Q: A lone charged residue, a lysine, sits in an otherwise largely hydrophobic site on the capsid cement protein of Marinagarivorans algicola. Here is that target, possibly one domain of the protein: MKNFKSEGNNLDLTAPAGGVKSGALYILNGLAVVAKANAAAGKAFVGMRVGIFQLPKANAVAADQGAVAYWDASKNQAVAKAEGNQKIGVFPYGAQGGNNSADVLLTGQLVE

The starting nanobody is: EVQLVESGGGLVQAGGSLRLSCVASGITVGINLIAWYRQPPGNERDWVATIFLEILLYADSVKGRFTVSRDNAKNTLYLQMNSLEPEDTATYYCWDLANDIWGQGTLVTVSS

This is the structural model for those sequences.
């Protein structure tokens, strides 16, 4: 196969305004990625679009195992409700209320 | 349009086995996150298993007894259910995360 380049799970991207921090999630044109390393605005970085990541979560939010995970871009945290938030994947191990983080399985699909 | 059609349900004795199928159209099972859920009579839907790329996740209640697999050529997911117990009695659904689409379900009844 001559046109295969890579699996596409890790992307070479340009850091948005404000730059990126390693381990943080960014929505870039409807694609959720976790930055592999720090990068200043306008510099290249690797965005990981699929995998299980420990991400910030709204403290009070609880979710069952397998429930849909959404991203609240205004607060930079995972939530369990769709309204006003972008679908990013699922909570593969659920999420407990009272915790400030949860594991999220990112699926790499475009969302609005 | 996206459609998911489950089949293979039926009546089985405790300790027996069944294999459920989920035939997809309008999506590609090898790429999308797809999950099995079940709804016991008079209860809410419970998550059973998820397949996404090479990631396989199972609810604790079915680990070691149920196996998810796929046939990309047939665009079909399978749920192999072994060592069935009466508590496994439910309508089984497949679900596509990206489109939030459910199948019609297939009834599994496990008698003692």
């Amino acid at each position: 196969m001559k046109n295969f380049k890579s699996e596409g799970n890790n992307l070479d991207l340009t850091a948005p305004a404000g730059g990126v921090k390693s381990g943080a999630l960014y929505i870039l044109n409807g694609l959720a990625v976790v930055a592999k390393a720090n990068a200043a605005a306008g510099k290249a970085f690797v965005g990981m679009r699929v995998g299980i990541f420990q991400l910030p979560k709204a403290n009070a939010v609880a979710a069952d195992q397998g429930a849909v995970a959404y991203w609240d871009a205004s607060k930079n945290q995972a939530v369990a409700k769709a309204e006003g938030n972008q679908k990013i994947g699922v909570f593969p191990y659920g999420a407990q209320g009272g915790n400030n983080s949860a594991d999220v399985l990112l699926t790499g699909q475009l969302v609005e | 349009e996206v459609q998911l059609v489950e089949s293979g349900g039926g009546l089985v004795q405790a300790g027996g086995s069944l294999r459920l199928s989920c035939v997809a159209s309008g999506i590609t099972v090898g790429i999308n996150l797809i999950a099995w859920y079940r709804q016991p009579p008079g209860n809410e839907r419970d998550w059973v298993a998820t397949i996404f790329l090479e990631i396989l996740l199972y609810a604790d209640s079915v680990k070691g007894r149920f196996t998810v697999s796929r046939d990309n050529a047939k665009n079909t997911l399978y749920l192999q259910m072994n060592s069935l117990e009466p508590e496994d009695t439910a309508t089984y659904y497949c679900w596509d995360l990206a489109n939030d689409i459910w199948g019609q379900g297939t009834l599994v009844t496990v008698s003692s």

How does it sit?

A: Its CDR loops cover strands and loops around the target's Val68, Lys87, Val90 and Leu105, while its framework meets the target's Gln65 and Gly66. Numbering is sequential along each chain, not by an antibody scheme. Every structure and outcome here is computed, not measured.

Q: Is the CDR3 swap D100Q predicted to bind better, worse or the same as the start?

A: Worse. The binder's Asp100 only grazes the target's Lys87, yet with glutamine no reliable pose emerges. A negative charge near that lysine may help.

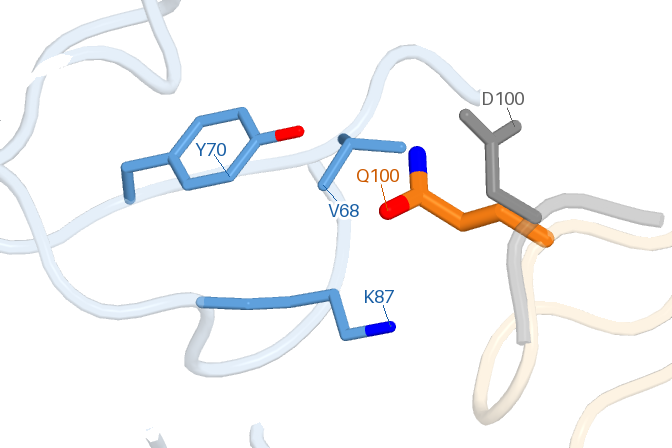
D100Q near the target's Val68, Tyr70 and Lys87, with the old side chain gray, the new one orange and target residues blue. Only one of the repeated predictions is pictured each time, with dashes for its possible hydrogen bonds; the text counts only contacts that most of the models share.

Q: Does I31V+N32L+F52I reduce predicted binding?

A: Yes, sharply, leaving no dependable pose. The binder's Ile31 and Asn32 in CDR1 have no steady contacts, whereas its Phe52 in CDR2 rests on the target's Val50, Leu105 and Thr107. Losing that ring is the likeliest cause, though it isn't isolated here.

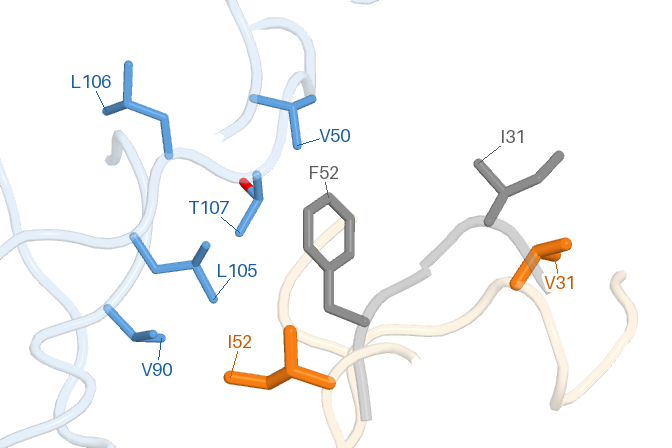
F52I and I31V, with the target's Val50, Leu105 and Thr107.

Q: Does N32D+Y58F+N99D show enhanced predicted affinity over the start?

A: No, comparable. Before and after, binder position 32 makes no lasting contact, 58 brushes the target's Gln65, and 99 brushes its Lys87. The starting design stays.

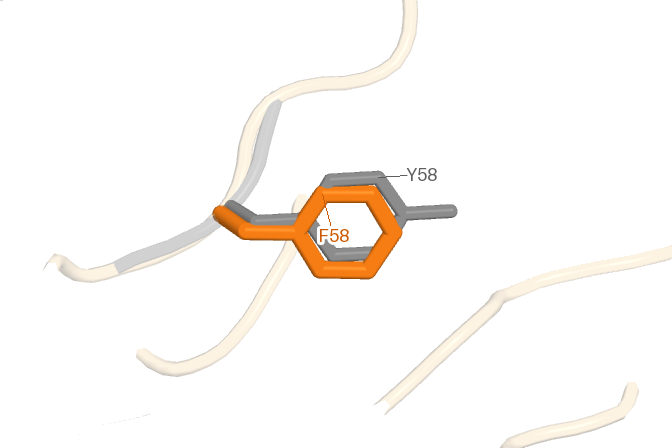
Y58F, with no target residue close enough to draw.

Q: Hypothetically, would I55Y in CDR2 make this binder worse or better?

A: Better, by prediction. The binder's Ile55 lies against the target's Leu105, and tyrosine reaches the target's Ile52 too, presumably covering more hydrophobic surface. Although the binder's Tyr37 loses its hydrogen bond to the target's Gly66 backbone, this becomes the best design so far.

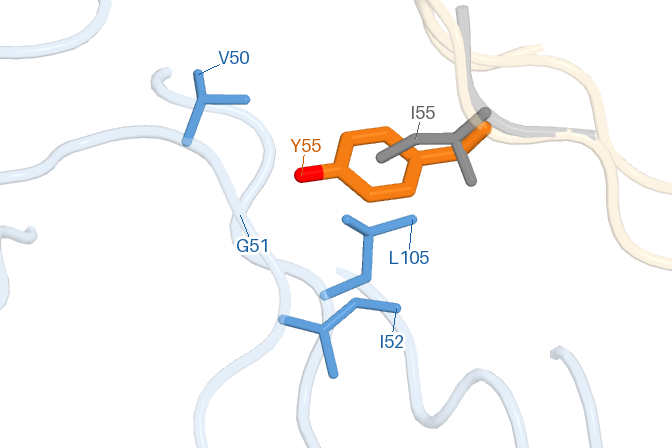
I55Y beside the target's Ile52 and Leu105.

Q: With L57F added, is predicted binding better, worse or the same?

A: Better. The binder's Leu57, also in CDR2, meets only the target's Pro92, while phenylalanine adds its Ile52 and Tyr93. A flat ring seems well suited to these nonpolar and aromatic neighbours. The swap carries forward with I55Y.

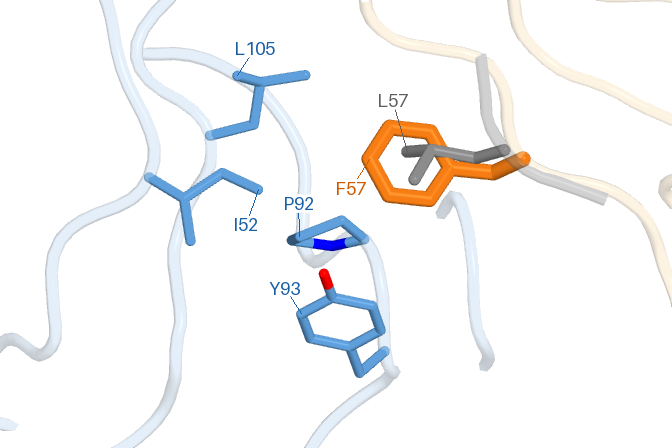
L57F with the target's Ile52, Pro92 and Tyr93.

Q: Is W95L expected to reduce binding?

A: Yes, greatly. The binder's Trp95 in CDR3 leans on the target's Val68, and leucine yields no trustworthy pose. It may be too small to fill that space or support the loop.

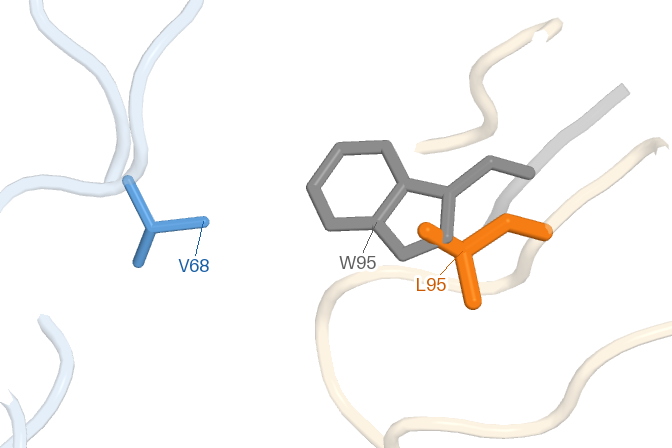
W95L beside the target's Val68.

Q: Does L33Y+F57S+L97F enhance modelled affinity over the best design so far?

A: No, it is much diminished, with no settled pose. The binder's Leu33 in CDR1 touches the target's Val90 and Thr107. Its Leu97 in CDR3 touches the target's Val68, Lys87, Gly89, Val90 and Thr107, and hydrogen-bonds through its backbone to that lysine. Both change as the ring at 57 disappears, so no single swap can be blamed.

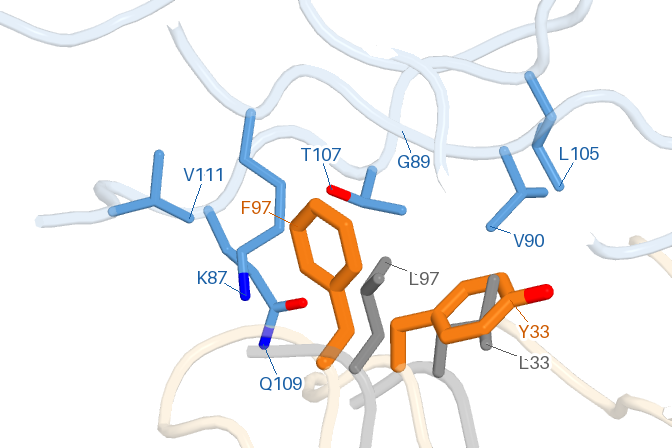
L97F and L33Y among the target's Lys87, Val90, Leu105 and Thr107.

Q: Would A98S in CDR3 make predicted binding worse or better?

A: Far worse. In the best design so far, the binder's Ala98 makes a backbone hydrogen bond to the target's Gln109, and with serine the pose becomes uncertain. Serine could make that bond too, so the contacts don't explain the drop.

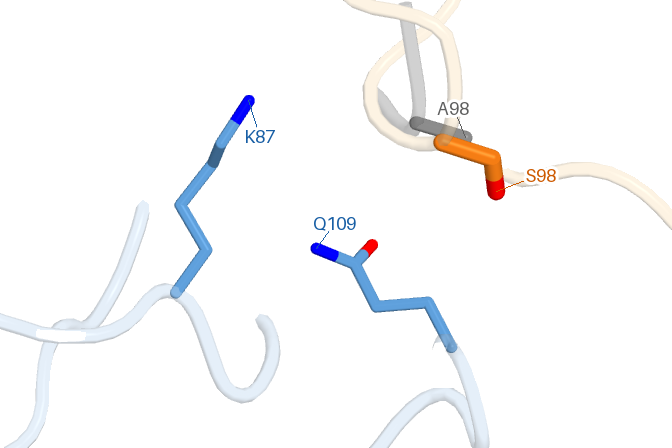
A98S near the target's Lys87 and Gln109.

Q: Is G30R+Y55T+F57L computed to be better, worse or the same?

A: Much worse. The binder's Thr55 hardly reaches the target's Leu105, its Leu57 keeps only the target's Pro92, and neither touches the target's Ile52. Binder position 30 has no steady contact either way, so removing both rings probably accounts for the loss.

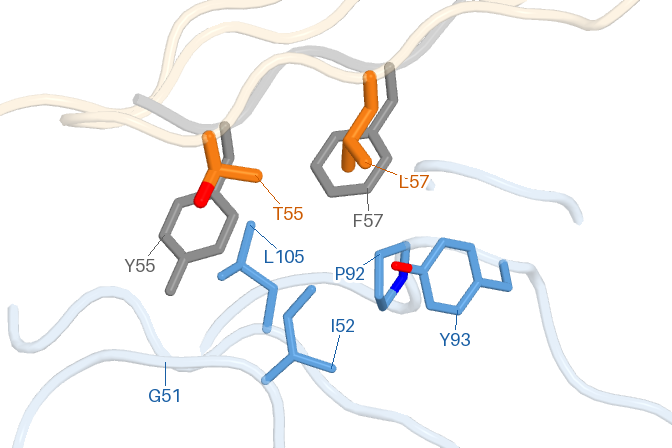
F57L and Y55T, with the target's Ile52, Pro92, Tyr93 and Leu105.

Q: Does L97I reduce modelled binding?

A: Yes, severely, and no credible pose remains. Isoleucine matches leucine in size but branches closer to the backbone. That may crowd the spot where the binder's Leu97 lies along the target's strand from Lys87 to Val90.

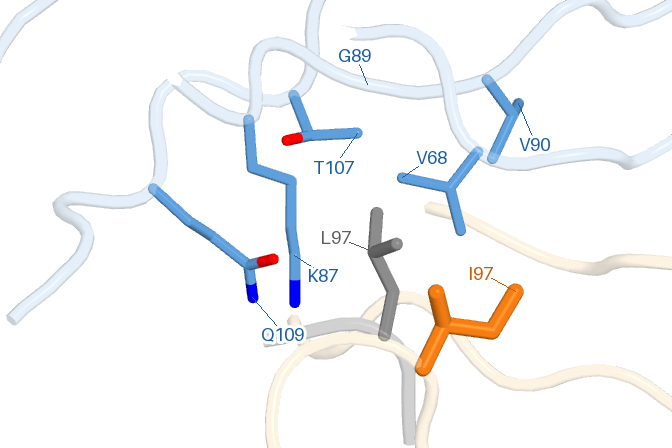
L97I against the target's Val68, Lys87, Gly89 and Val90.

Q: Does Y55T alone enhance predicted affinity?

A: No, it falls steeply, with no clear pose. Threonine is probably too short to span the target's Ile52 and Leu105 as the binder's Tyr55 does. This swap does heavy damage even with the binder's Phe57 in place.

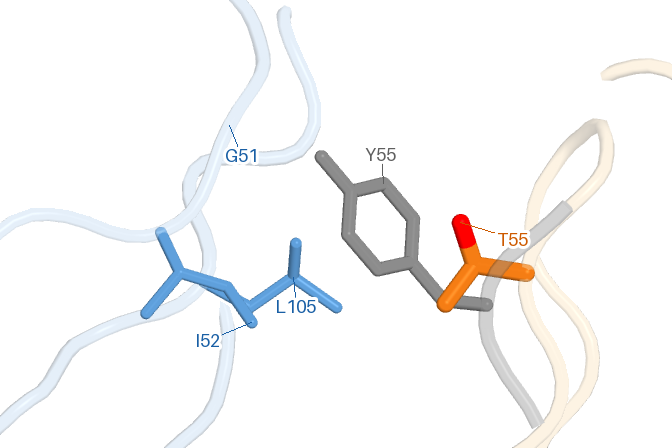
Y55T beside the target's Ile52 and Leu105.

Q: Hypothetically, would T28S+L97W+A98P make the binder worse or better?

A: Better, the prediction says, and all three swaps carry forward. The binder's Trp97 keeps the backbone bond to the target's Lys87 and adds a hydrogen bond to its Gly89 backbone. It gives up the target's Val68 and Val90 but gains Ile88, Gln109 and Val111.

At binder position 98, a backbone bond to the target's Lys87 replaces the one to its Gln109, which now bonds with the binder's Asn32. Binder position 28 stays out of steady contact. Tryptophan's broad ring and hydrogen-bond donor plausibly drive the gain, but the swaps come together.

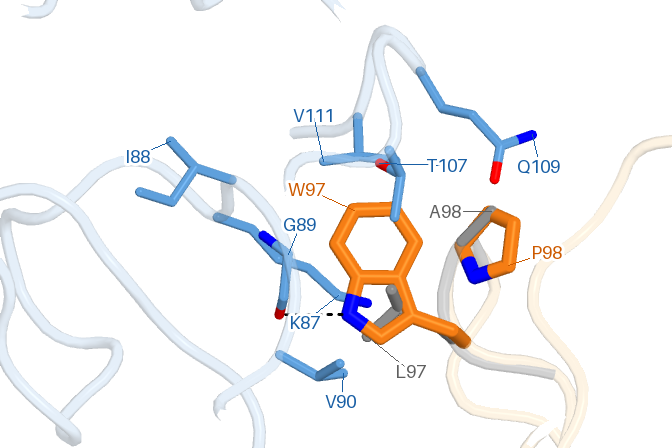
L97W and A98P with the target's Lys87, Ile88, Gly89, Gln109 and Val111.

Q: Is F52D predicted to be better, worse or the same as that design?

A: Far worse, without a convincing pose. The binder's Phe52 covers the target's Val50, Leu105 and Thr107. Aspartate would remove that cover and likely bury a charge on a mostly nonpolar patch.

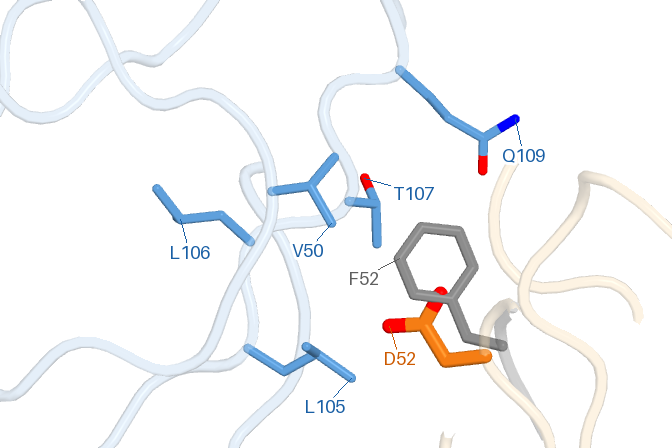
F52D laid onto the earlier design's pose, near the target's Val50, Leu105 and Thr107.

Q: Does L33I reduce expected binding?

A: Yes, heavily, and the pose is no longer reliable. The binder's Leu33 sits against the target's Val90 and Thr107. Isoleucine is similarly hydrophobic, so its branching next to the backbone may be the problem.

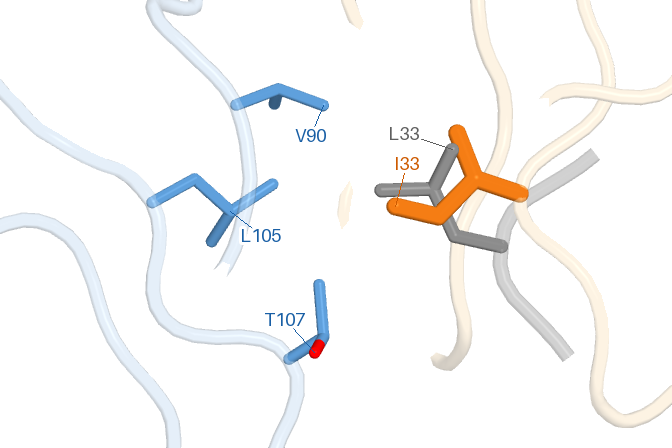
L33I beside the target's Val90, Leu105 and Thr107.

Q: Does I34L in CDR1 show enhanced computed affinity?

A: No, comparable. Neither side chain makes steady contact with the target, and the binder keeps Ile34.

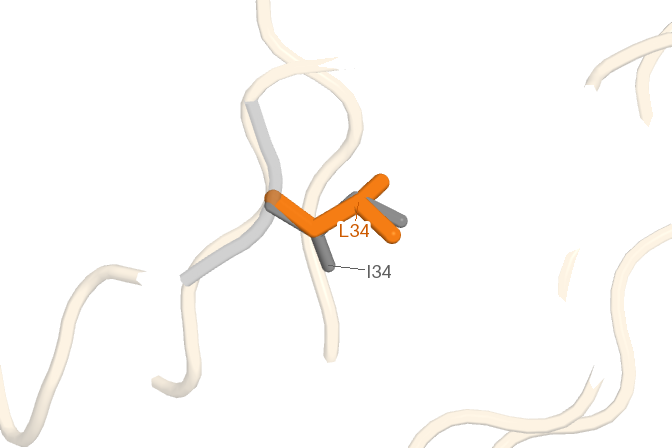
I34L, with no target residue near enough to show.

Q: Would I31Q make predicted binding worse or better?

A: Neither. The binder's Ile31 now skims the target's Gln109, and glutamine does likewise. Polarity seems to matter little at this fringe, and Ile31 stays.

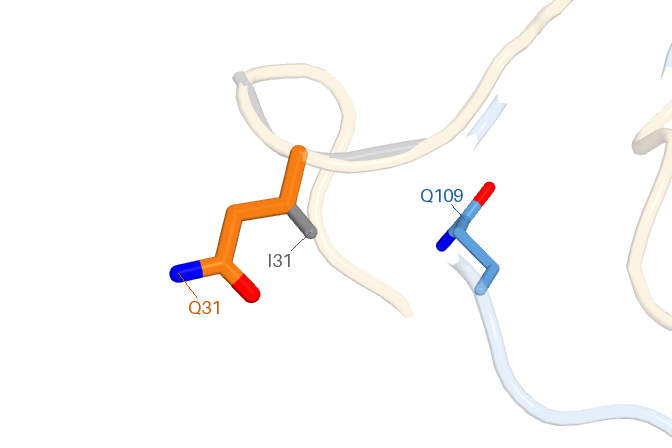
I31Q near the target's Gln109.

Q: Is W97Q better, worse or the same in the model?

A: Much worse. Glutamine keeps the backbone bond to the target's Lys87 and touches its Val90, but loses tryptophan's wide footprint and the bond to the target's Gly89. The binder's Trp47 also slips off the target's Gly66. The bond to the lysine apparently needs nonpolar bulk alongside it.

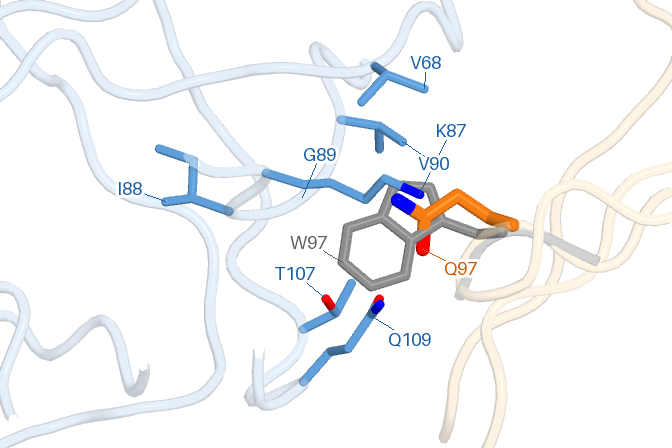
W97Q with the target's Lys87, Gly89, Val90 and Thr107.

Q: Does F57L alone reduce predicted binding?

A: Yes. Leucine retains the target's Pro92 but lets go of its Ile52 and Tyr93, reversing the earlier gain at this position.

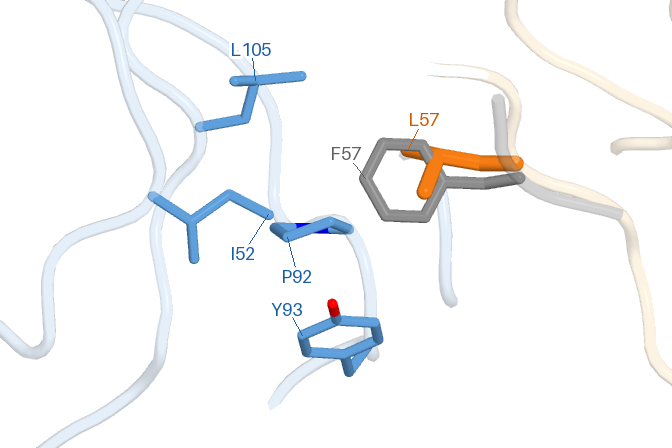
F57L beside the target's Ile52, Pro92 and Tyr93.

Q: Does L33Y+F57L+P98A enhance predicted affinity over the best design so far?

A: Yes, and it takes the lead. The binder's Tyr33 keeps the target's Val90 and Thr107, adds its Leu105, and makes a backbone hydrogen bond to its Gln109, while the binder's Asn32 loses its bond there. The binder's Leu57 again holds only the target's Pro92, and its Ala98 gives up the bond to the target's Lys87 for glancing contacts. Elsewhere, the binder's Leu53 meets the target's Val50, and its Asp60 gains a backbone bond to the target's Gln65.

Since F57L alone hurts, the gain probably comes from L33Y, P98A or the combination. Tyrosine's added reach is suggestive, but L33Y also appears in a design that fares badly, so its surroundings may matter.

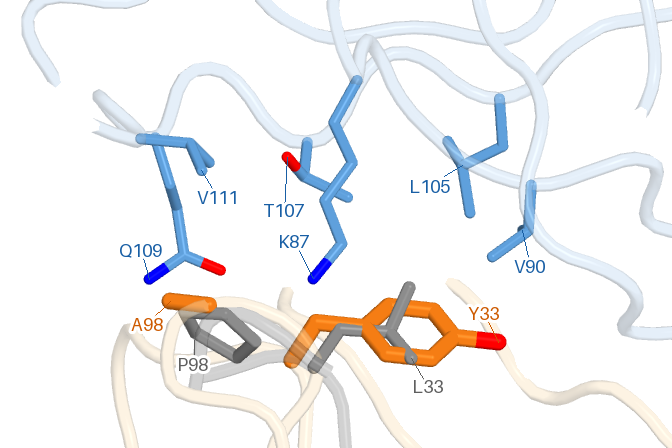
L33Y and P98A with the target's Lys87, Val90, Leu105, Thr107 and Gln109.

Q: Which design is best overall?

A: That one, with a confidently modelled interface and far better predicted binding than the start. Its net changes are T28S+L33Y+I55Y+L97W, giving: EVQLVESGGGLVQAGGSLRLSCVASGISVGINYIAWYRQPPGNERDWVATIFLEYLLYADSVKGRFTVSRDNAKNTLYLQMNSLEPEDTATYYCWDWANDIWGQGTLVTVSS

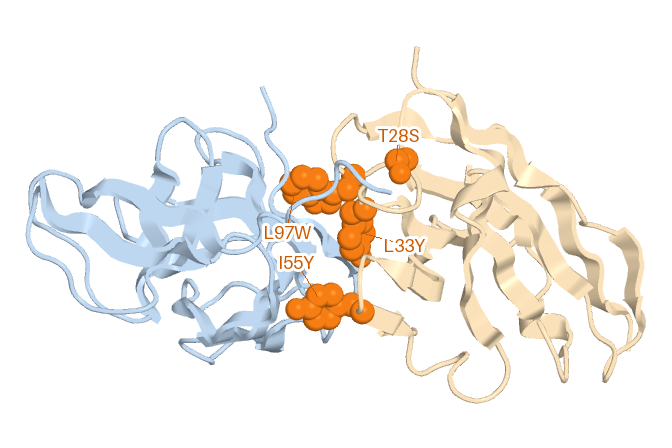
The final complex, with the target pale blue, the binder pale orange and side chains that differ from the start as orange spheres.

Q: What does this target want from a binder?

A: The predictions favor large aromatic side chains over its hydrophobic strands. That means the binder's Trp97 along the target's Lys87 to Gly89, hydrogen-bonded to that strand, and its Trp95 on the target's Val68. Around the target's Leu105, they favor the binder's Phe52 and Tyr55, the latter also reaching the target's Ile52, and probably its Tyr33. At binder position 57, phenylalanine beats leucine in isolation, although the best design has leucine. The binder's framework Tyr37, Trp47 and Asp60 hold the target's Gln65 and Gly66.

The predictions go against shrinking those aromatics or replacing them with small polar or charged residues, and against the binder taking isoleucine at 33 or 97, serine at 98 or glutamine at 100. Peripheral binder positions such as 31 and 34 tolerate the swaps tried but gain nothing from them.